User: The target is a DnaJ-class molecular chaperone from Aminobacter.

Target sequence: MTGTALYEVLGVGRNATPDEINNAYVEKVSNLPNCGISGLIVKVFGLKYHFDYAYSVLGNASKRSLYDAEPDKFDSATPNYLGF

Starting nanobody, numbered sequentially along the chain: QVQLVESGGGLAKPGGSLRLSCVATGTDFSKSLMGWYRQAPGKDRELVAEIMNPRITNYADSVKGRFTISRDDAKNAVYLQMSDLKSEDTAVYYCNIKTLRRVRGLPIIYDYWGQGTRVTVSS

Predicted structure:
């Protein structure tokens, strides 16, 4: 069911509190690898952009309500370069 | 549910060798990034080695030329051959697998970790 994709990006449940969403975002951004193969994956797939986008929606009560009602209108796409 | 089981740790003397194994169950990891990390007491966990495929590997500078990472996709396994061991290699070694899933174009990275296997190198 596509209505959980942004929650999955942040690694939280659909019923997460605003504080849980904020803490998950901070943890994801703070732990992004910056070197090696892992760092390349971060850059190629735009993971920071996707964390920032997920937080921009889920961290705002009005946008979160819109997302929960119509998740398909919040699509975000990055090309799959590495073949994952 | 993904499970990672490390084995092969133990006690070694300086200059010795150990081979760590990590077997994964619960999905096909043929398109995943596999790696080994280690954490010595009082230190942050650090990358030791990672492998996407036999031609794409990366090693920490401290282990280059001594350690070799490999994978066997038929067994869903990743290995770390440790040679010329030194006391500073003493740590708990953790297997790590990163998988990517796309949901409506969104990349979602799942990190999986084993429980760790202890390596002690002492003279």
């Amino acid at each position: 069911m596509t209505g959980t994709a942004l929650y999955e990006v942040l690694g939280v449940g659909r019923n997460a509190t605003p504080d849980e969403i904020n803490n998950a975002y901070v943890e994801k951004v703070s732990n992004l690898p910056n070197c090696g193969i892992s760092g390349l994956i971060v850059k190629v797939f735009g993971l920071k952009y996707h964390f920032d986008y997920a937080y921009s929606v889920l961290g705002n009560a009005s946008k979160r309500s819109l997302y929960d009602a119509e998740p398909d209108k919040f699509d975000s796409a990055t090309p799959n370069y590495l073949g994952f | 549910q993904v499970q990672l089981v490390e084995s092969g740790g133990g006690l070694a003397k300086p200059g010795g060798s150990l081979r760590l194994s990590c077997v994964a169950t619960g999905t096909d990891f043929s398109k995943s990034l596999m790696g080994w990390y280690r954490q010595a007491p009082g230190k942050d966990r650090e990358l030791v080695a990672e492998i996407m495929n036999p031609r794409i590997t990366n090693y920490a500078d401290s282990v280059k030329g001594r350690f070799t990472i490999s994978r066997d996709d038929a067994k869903n396994a990743v290995y770390l051959q440790m040679s010329d061991l030194k006391s500073e290699d003493t740590a708990v070694y953790y297997c790590n697998i990163k998988t990517l899933r796309r949901v409506r174009g969104l990349p979602i990275i799942y990190d999986y970790w084993g429980q760790g296997t202890r390596v002690t190198v002492s003279s």

Reply: Every structure and change in binding here is a computed prediction, not a measurement.

User: What does T57I in CDR2 do?

Reply: It is predicted to be harmless, with no real gain. Threonine and isoleucine both only graze the target's Ile37, so the extra hydrophobicity seems to go unused. The starting design remains the running best.

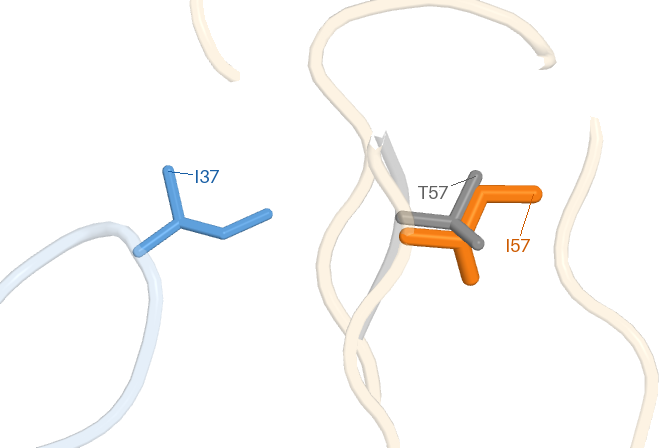
Close-up of T57I by target Ile37, with the old side chain gray, the new one orange and target residues blue. Each close-up shows one of several predicted models, with close polar atoms joined by dashes; the text follows the consensus of the predictions, so the two can differ.

User: What about G105Y in CDR3?

Reply: This mutation is predicted to weaken binding and is dropped. Gly105 has no stable contact with the target, and the mutant cannot be placed reliably, so contacts don't explain the loss.

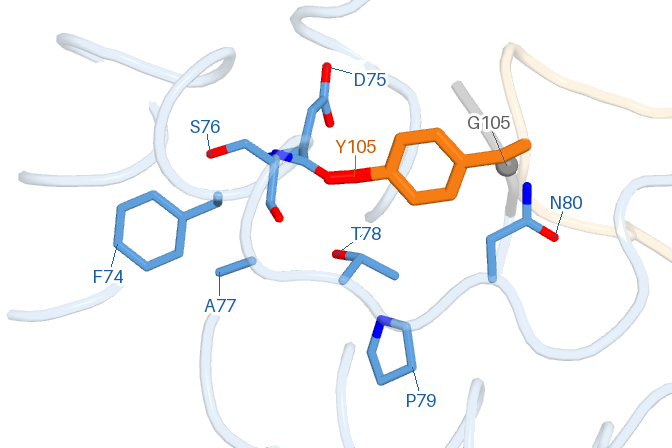
G105Y with target residues Phe74 through Asn80.

User: And K31L/G105Y, which also changes CDR1?

Reply: The pair is predicted to be harmful, so the starting design stays. Neither original residue holds the target steadily, and the mutant's placement is again uncertain, leaving the role of K31L unknown.

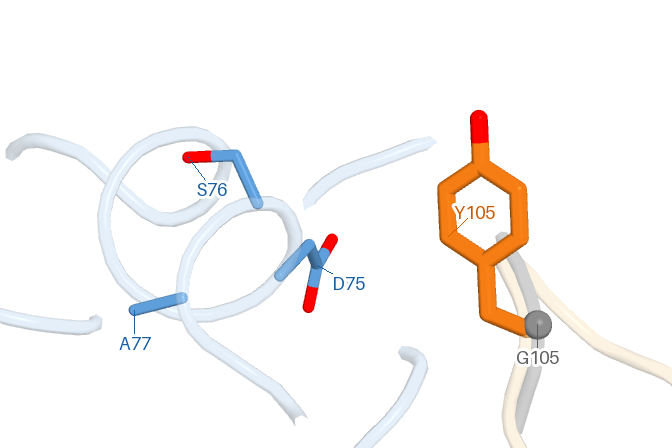
G105Y beside target Asp75, Ser76 and Ala77.

User: How does I56F/K98T fare?

Reply: It is predicted to strengthen binding and becomes the running best. In CDR2, Ile56 rests on the target's Ile37, whereas Phe56 also reaches Leu40. In CDR3, Thr98 gives up lysine's faint touch on target Ser38. The ring plausibly covers more hydrophobic surface, though neither mutation is tested alone.

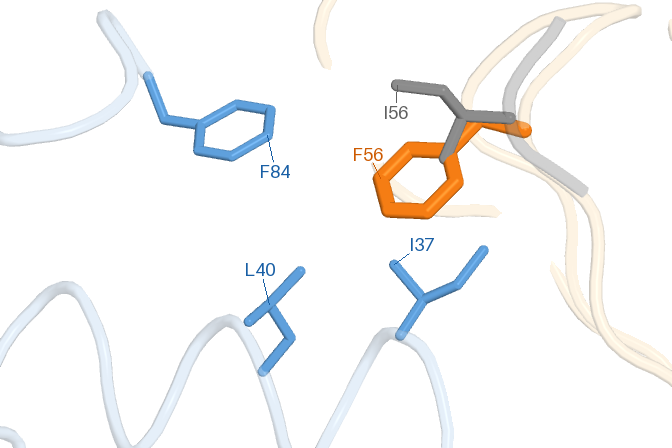
I56F with target Ile37, Leu40 and Phe84.

User: What happens with F56S/N58G?

Reply: Binding is predicted to weaken, and the running best stands. Phe56 and Asn58 both lie against the target's Ile37, which serine and glycine hardly reach, and the contact with Leu40 disappears. The smaller residues probably leave this patch poorly covered.

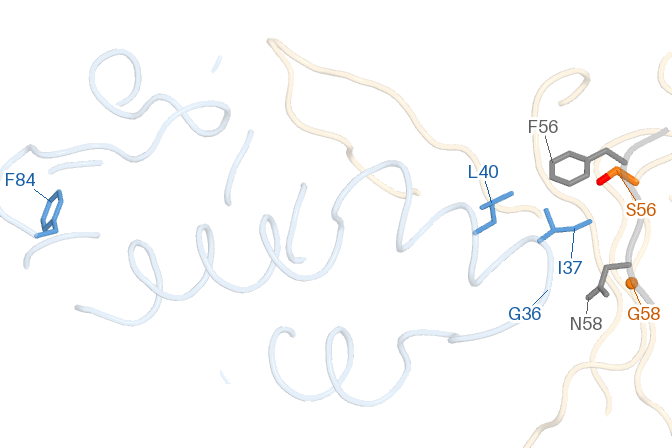
F56S/N58G near target Gly36, Ile37, Leu40 and Phe84.

User: And F56K/L106R?

Reply: This mutant is predicted to be neutral and is not kept. Lys56 retains the target's Ile37 but loses Leu40. In CDR3, Leu106 touches target Ala5, Val9 and Ser76, while Arg106 meets Leu6, Val9 and Tyr53 and hydrogen-bonds to Thr78 and the Phe74 backbone. A gain there may offset a loss at 56.

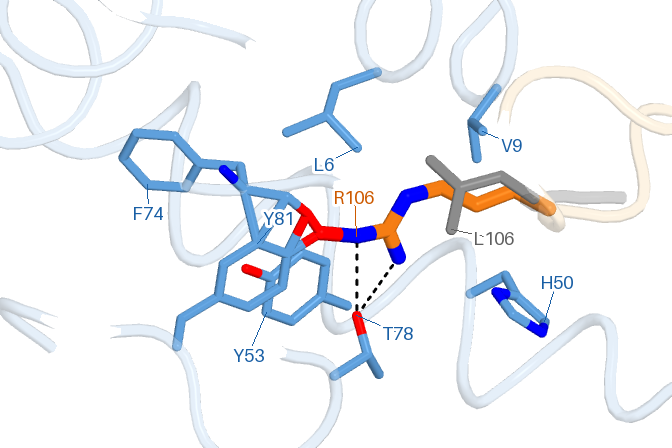
L106R among target Leu6, Val9, His50, Tyr53, Phe74 and Thr78.

User: What does L106H do by itself?

Reply: It is predicted to be helpful and joins the running best. His106 keeps the target's Val9 and Ser76, trades Ala5 for Leu6 and Tyr53, and hydrogen-bonds to His50 and the Phe74 backbone. The binder's Arg104 gains a backbone hydrogen bond with Ser76, although its Pro107 leaves target Phe45. Histidine likely suits this partly polar pocket because its ring can both pack and form hydrogen bonds, which leucine's side chain cannot.

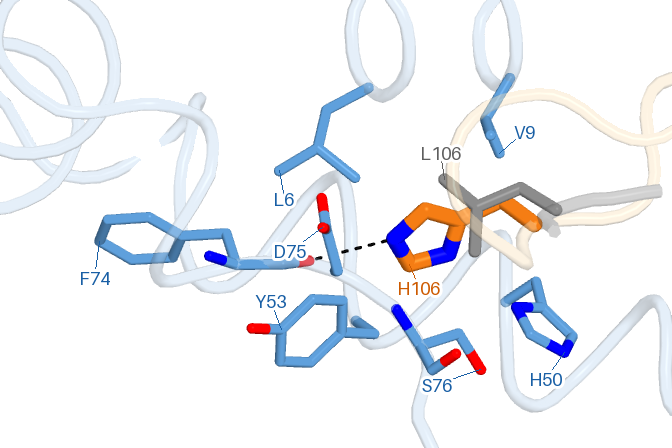
L106H among target Leu6, Val9, His50, Tyr53, Phe74 and Ser76.

User: How about R104G/H106I?

Reply: It is predicted to weaken binding greatly and is discarded. Arg104 forms salt bridges with the target's Asp72 and Asp75, while Gly104 makes no lasting contact. Ile106 touches only target His50 and Ser76, without histidine's hydrogen bonds. A new salt bridge from binder Arg101 to target Glu8 apparently cannot compensate.

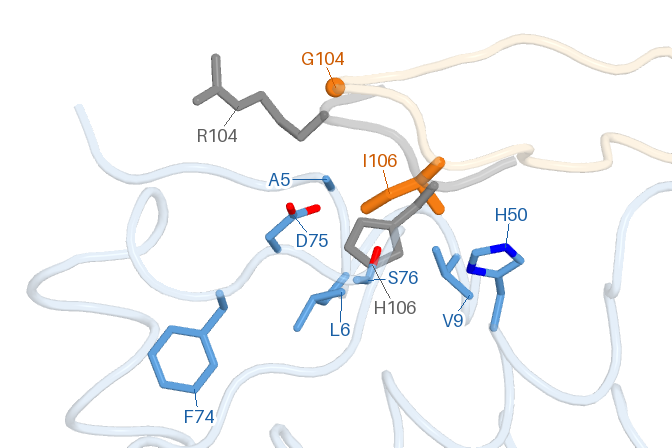
R104G/H106I with target Ala5, Leu6, Val9, His50 and Phe74 through Ser76.

User: What comes of F56Y/R104Y?

Reply: The pair is predicted to be very harmful and is set aside. Tyr56 loses the target's Leu40 and only skims Ile37. Tyr104 lies against target Met1, Thr2 and Asp75 but has no charge for salt bridges. The binder's His106 and Tyr110 also lose hydrogen bonds to target Phe74 and Glu8, respectively, so the damage looks widespread.

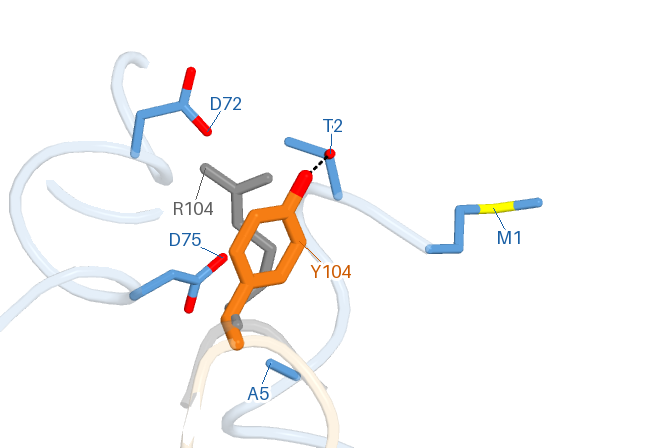
R104Y near target Met1, Thr2, Ala5, Asp72 and Asp75.

User: And L100V/R104N, both in CDR3?

Reply: Binding is predicted to weaken sharply, so nothing carries forward. Val100 still meets the target's Phe45, as leucine does. Asn104 keeps the backbone bond to target Ser76 and touches Asp75, but loses Ala5 and the salt bridges. The missing charge is the likelier cause, though this pair cannot prove it.

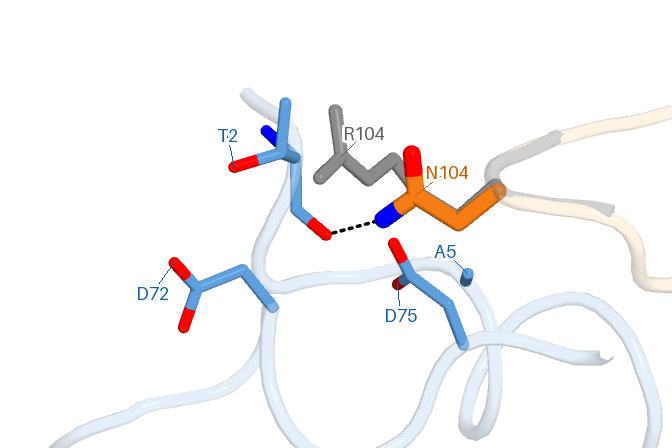
R104N with target Thr2, Ala5, Asp72 and Asp75.

User: What about F56Y/G105Y?

Reply: This mutant is predicted to be strongly harmful and is not adopted. Tyr56 again slips off the target's Leu40 and mostly off Ile37. Gly105 lightly brushes target His50 and Ser76, whereas Tyr105 leans on Asp75. Its neighbors Arg104 and His106 lose their hydrogen bonds to the target's backbone, suggesting that bulk here displaces the loop.

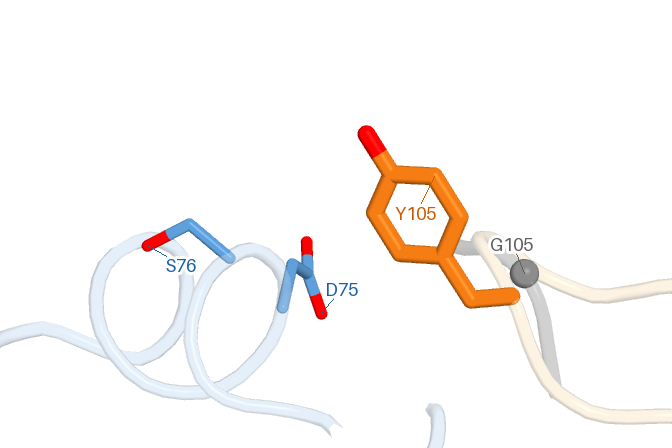
G105Y next to target Asp75 and Ser76.

User: How does F56Q/R102D compare?

Reply: It is predicted to weaken binding substantially, leaving the running best unchanged. Polar Gln56 scarcely meets the target's Ile37 and misses Leu40. In CDR3, Asp102 loses arginine's light contact with target Phe45, and binder Arg104 leaves target Ala5. Lost hydrophobic cover may matter, as may a negative charge facing an acidic target.

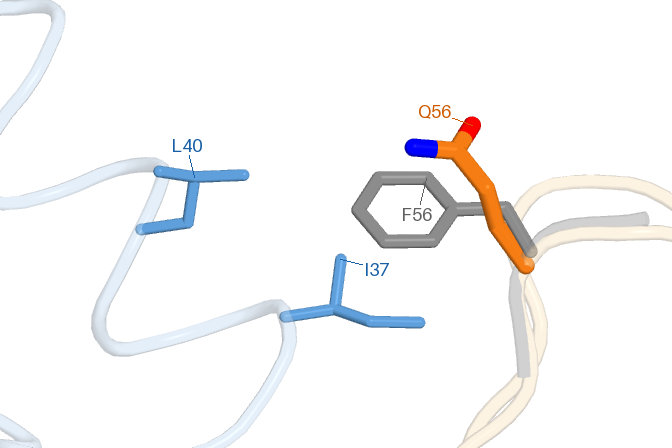
F56Q beside target Ile37 and Leu40.

User: What does R104K/G105I give?

Reply: It is predicted to be harmful and is dropped. Lys104 keeps the salt bridge to the target's Asp72, but loses the one to Asp75 and the backbone bond to Ser76. Ile105 reaches target Ala77, Thr78 and Pro79, yet binder His106 loses Ser76 and its Phe74 bond. As with tyrosine, a side chain at 105 may unsettle its neighbors.

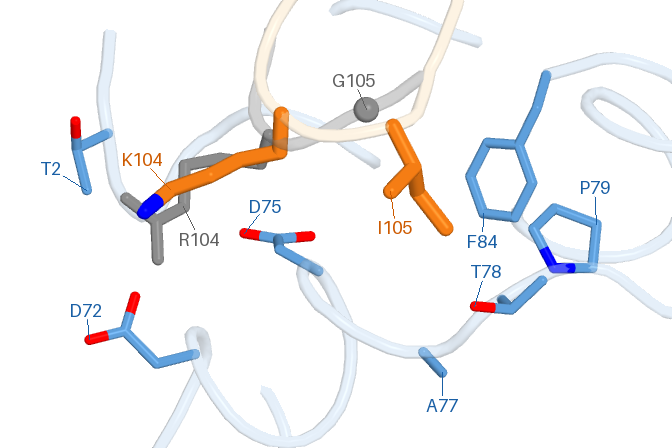
R104K/G105I with target Asp72, Asp75 and Ala77 through Pro79.

User: And R102H/R104K?

Reply: This pair is predicted to strengthen binding, making it the new running best. Where Arg102 only grazes the target's Phe45, His102 settles against Phe45, Thr78 and Asn80. Lys104 loses the salt bridge to target Asp75 but keeps the one to Asp72 and the Ser76 backbone bond. Binder Pro107 also regains Phe45. The compact ring may supply the gain while lysine preserves the charge, but neither is isolated.

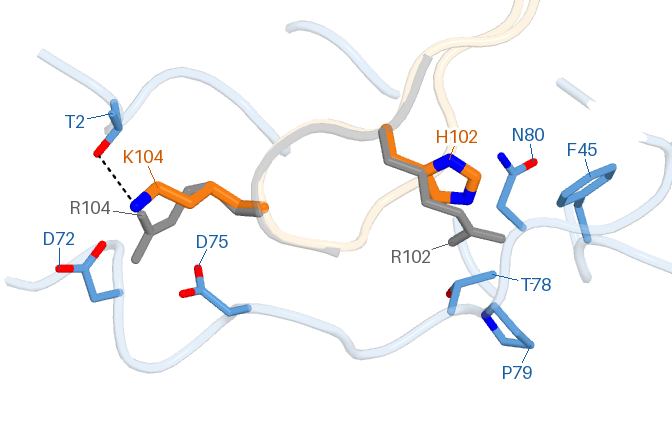
R102H/R104K with target Phe45, Asp72, Asp75, Thr78 and Asn80.

User: What is the effect of K104L/Y110K?

Reply: Binding is predicted to weaken markedly, so the running best holds. Leu104 touches the target's Thr2 and Asp75 but forfeits the Asp72 salt bridge and Ser76 bond. At the end of CDR3, Lys110 does not replace tyrosine's hydrogen bond to target Glu8, despite its complementary charge. Binder Met52 and Leu100 also leave target Phe84. Either mutation could contribute.

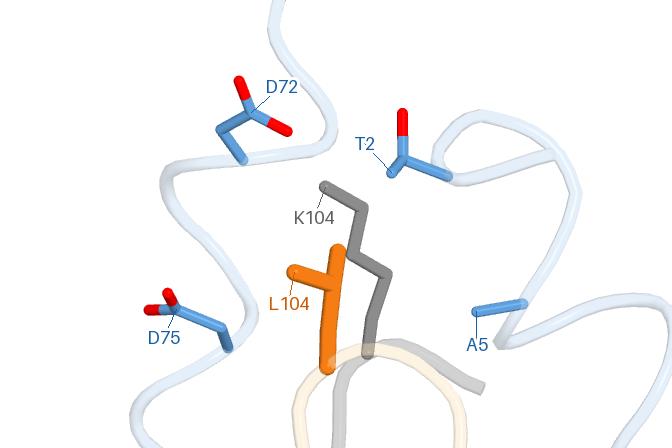
K104L near target Thr2, Ala5, Asp72 and Asp75.

User: And K104T alone?

Reply: It is predicted to be very harmful and is not kept. Thr104 retains the backbone bond to the target's Ser76 and the contact with Asp75, but loses Ala5 and the Asp72 salt bridge. With nothing else mutated, this is the clearest sign that the position needs a long, positively charged side chain.

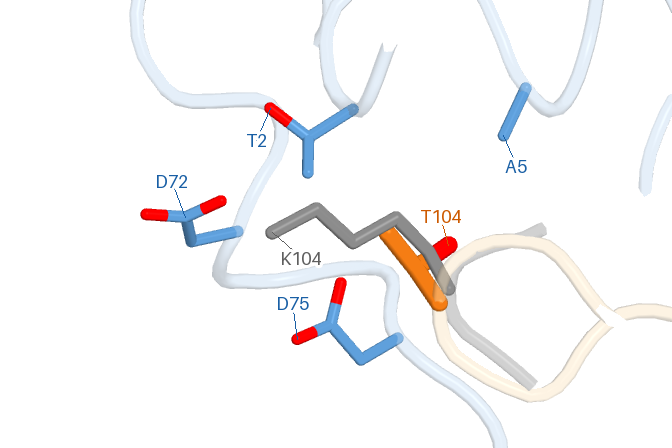
K104T with target Thr2, Ala5, Asp72 and Asp75.

User: What about P107L in CDR3?

Reply: The mutation is predicted to weaken binding, so proline stays. Pro107 nestles among the target's Phe45, Leu47, His50 and Thr78. Leucine loses Thr78 and adds a backbone hydrogen bond to His50, but binder His106 loses its own bond to His50 and its contact with Val9. Proline's rigidity probably helps position that neighbor.

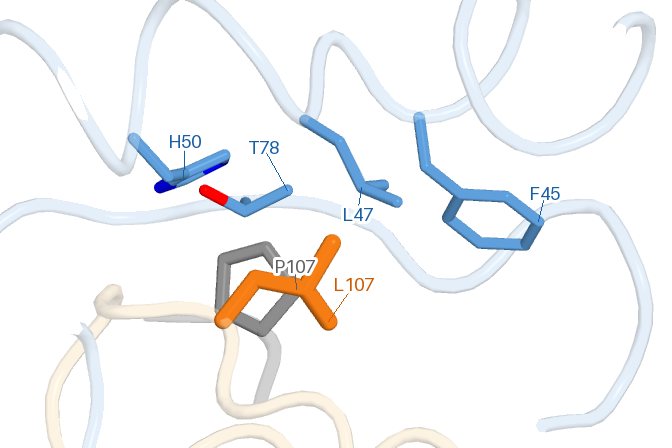
P107L among target Phe45, Leu47, His50 and Thr78.

User: How does L33F/P107F do?

Reply: It is predicted to be severely harmful and is discarded. In CDR1, Leu33 touches the target's Ile37, Ser38 and Ile41, while Phe33 keeps only Ile41. Phe107 leaves target Leu47 and spreads toward Pro79, Asn80 and Tyr81. Binder His102 loses target Phe45, and Val103 and Lys104 lose Ala5. The larger rings seem to push their surroundings out of place.

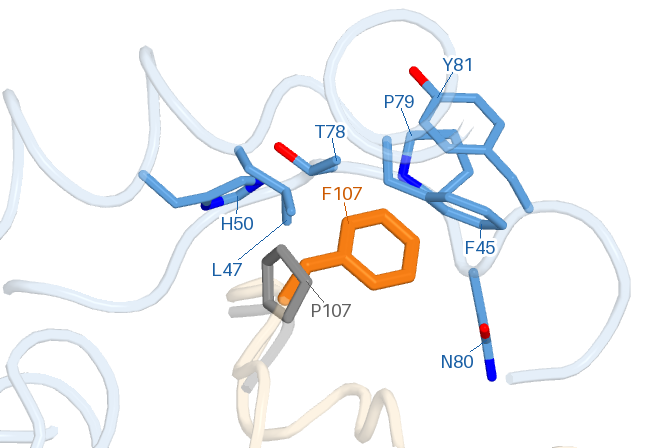
P107F with target Phe45, Leu47, His50 and Thr78 through Tyr81.

User: And V103N/H106N?

Reply: This mutant is predicted to weaken binding greatly and is not carried forward. Asn103 keeps valine's contact with the target's Ala5 and adds a hydrogen bond to Glu8. Asn106, however, retains only target Val9 and none of histidine's hydrogen bonds, and binder Met52 and Leu100 leave target Phe84. Asparagine may be too small for the pocket at 106, though V103N could share the blame.

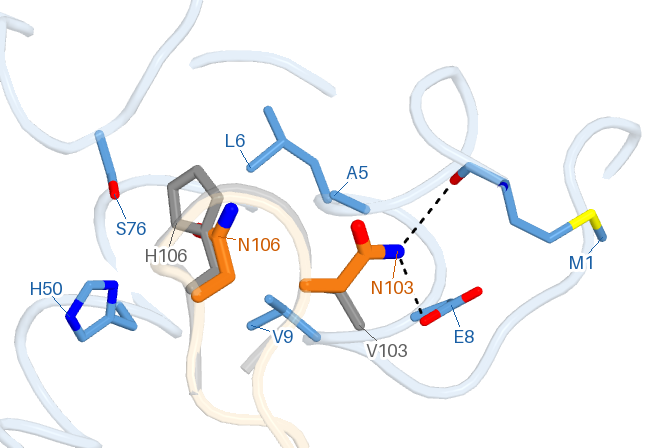
V103N/H106N near target Ala5, Leu6, Glu8, Val9, His50 and Ser76.

User: Which design is best overall?

Reply: The one carrying I56F/K98T/R102H/R104K/L106H, which has a confidently modelled interface and is predicted to bind far more strongly than the start.

Final sequence: QVQLVESGGGLAKPGGSLRLSCVATGTDFSKSLMGWYRQAPGKDRELVAEIMNPRFTNYADSVKGRFTISRDDAKNAVYLQMSDLKSEDTAVYYCNITTLRHVKGHPIIYDYWGQGTRVTVSS

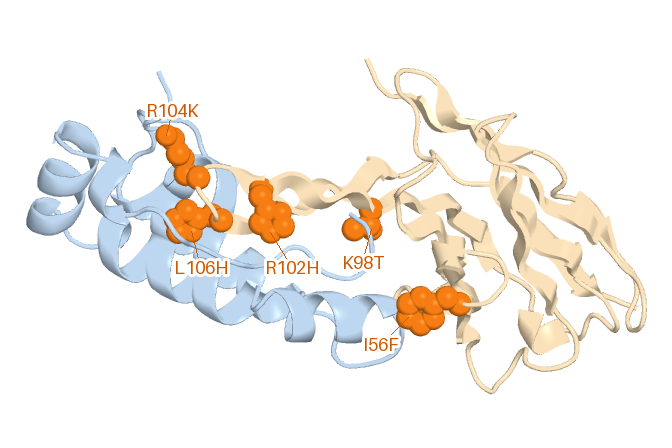
The whole final complex, with the target pale blue, the binder pale orange and side chains that differ from the start as orange spheres.

User: What does this target want from a binder?

Reply: The predictions favor a CDR3 that combines charge with a close fit. Position 104 prefers lysine or arginine facing the target's Asp72 and Asp75. Position 106 does best with histidine, packing against target Leu6, Val9 and Tyr53 while hydrogen-bonding to His50 and the Phe74 backbone. Around it, the predictions favor glycine at 105, whose backbone bonds to target Thr78 in the final design, and proline at 107.

They also favor covering the target's hydrophobic patches: binder Leu33 and Phe56 around Ile37, Leu40 and Ile41, and binder Leu100 and His102 on Phe45. Support for these choices is less direct, since it comes from paired mutations. Binder Glu50, never varied, adds hydrogen bonds to target Ile37 and Ser38, and Tyr110 bonds to Glu8.

The changes to avoid are uncharged residues at 104, bulk at 105 or 107, and probably serine, glutamine or tyrosine at 56. In these predictions, a new contact is seldom worth having if it pulls neighboring residues off the target.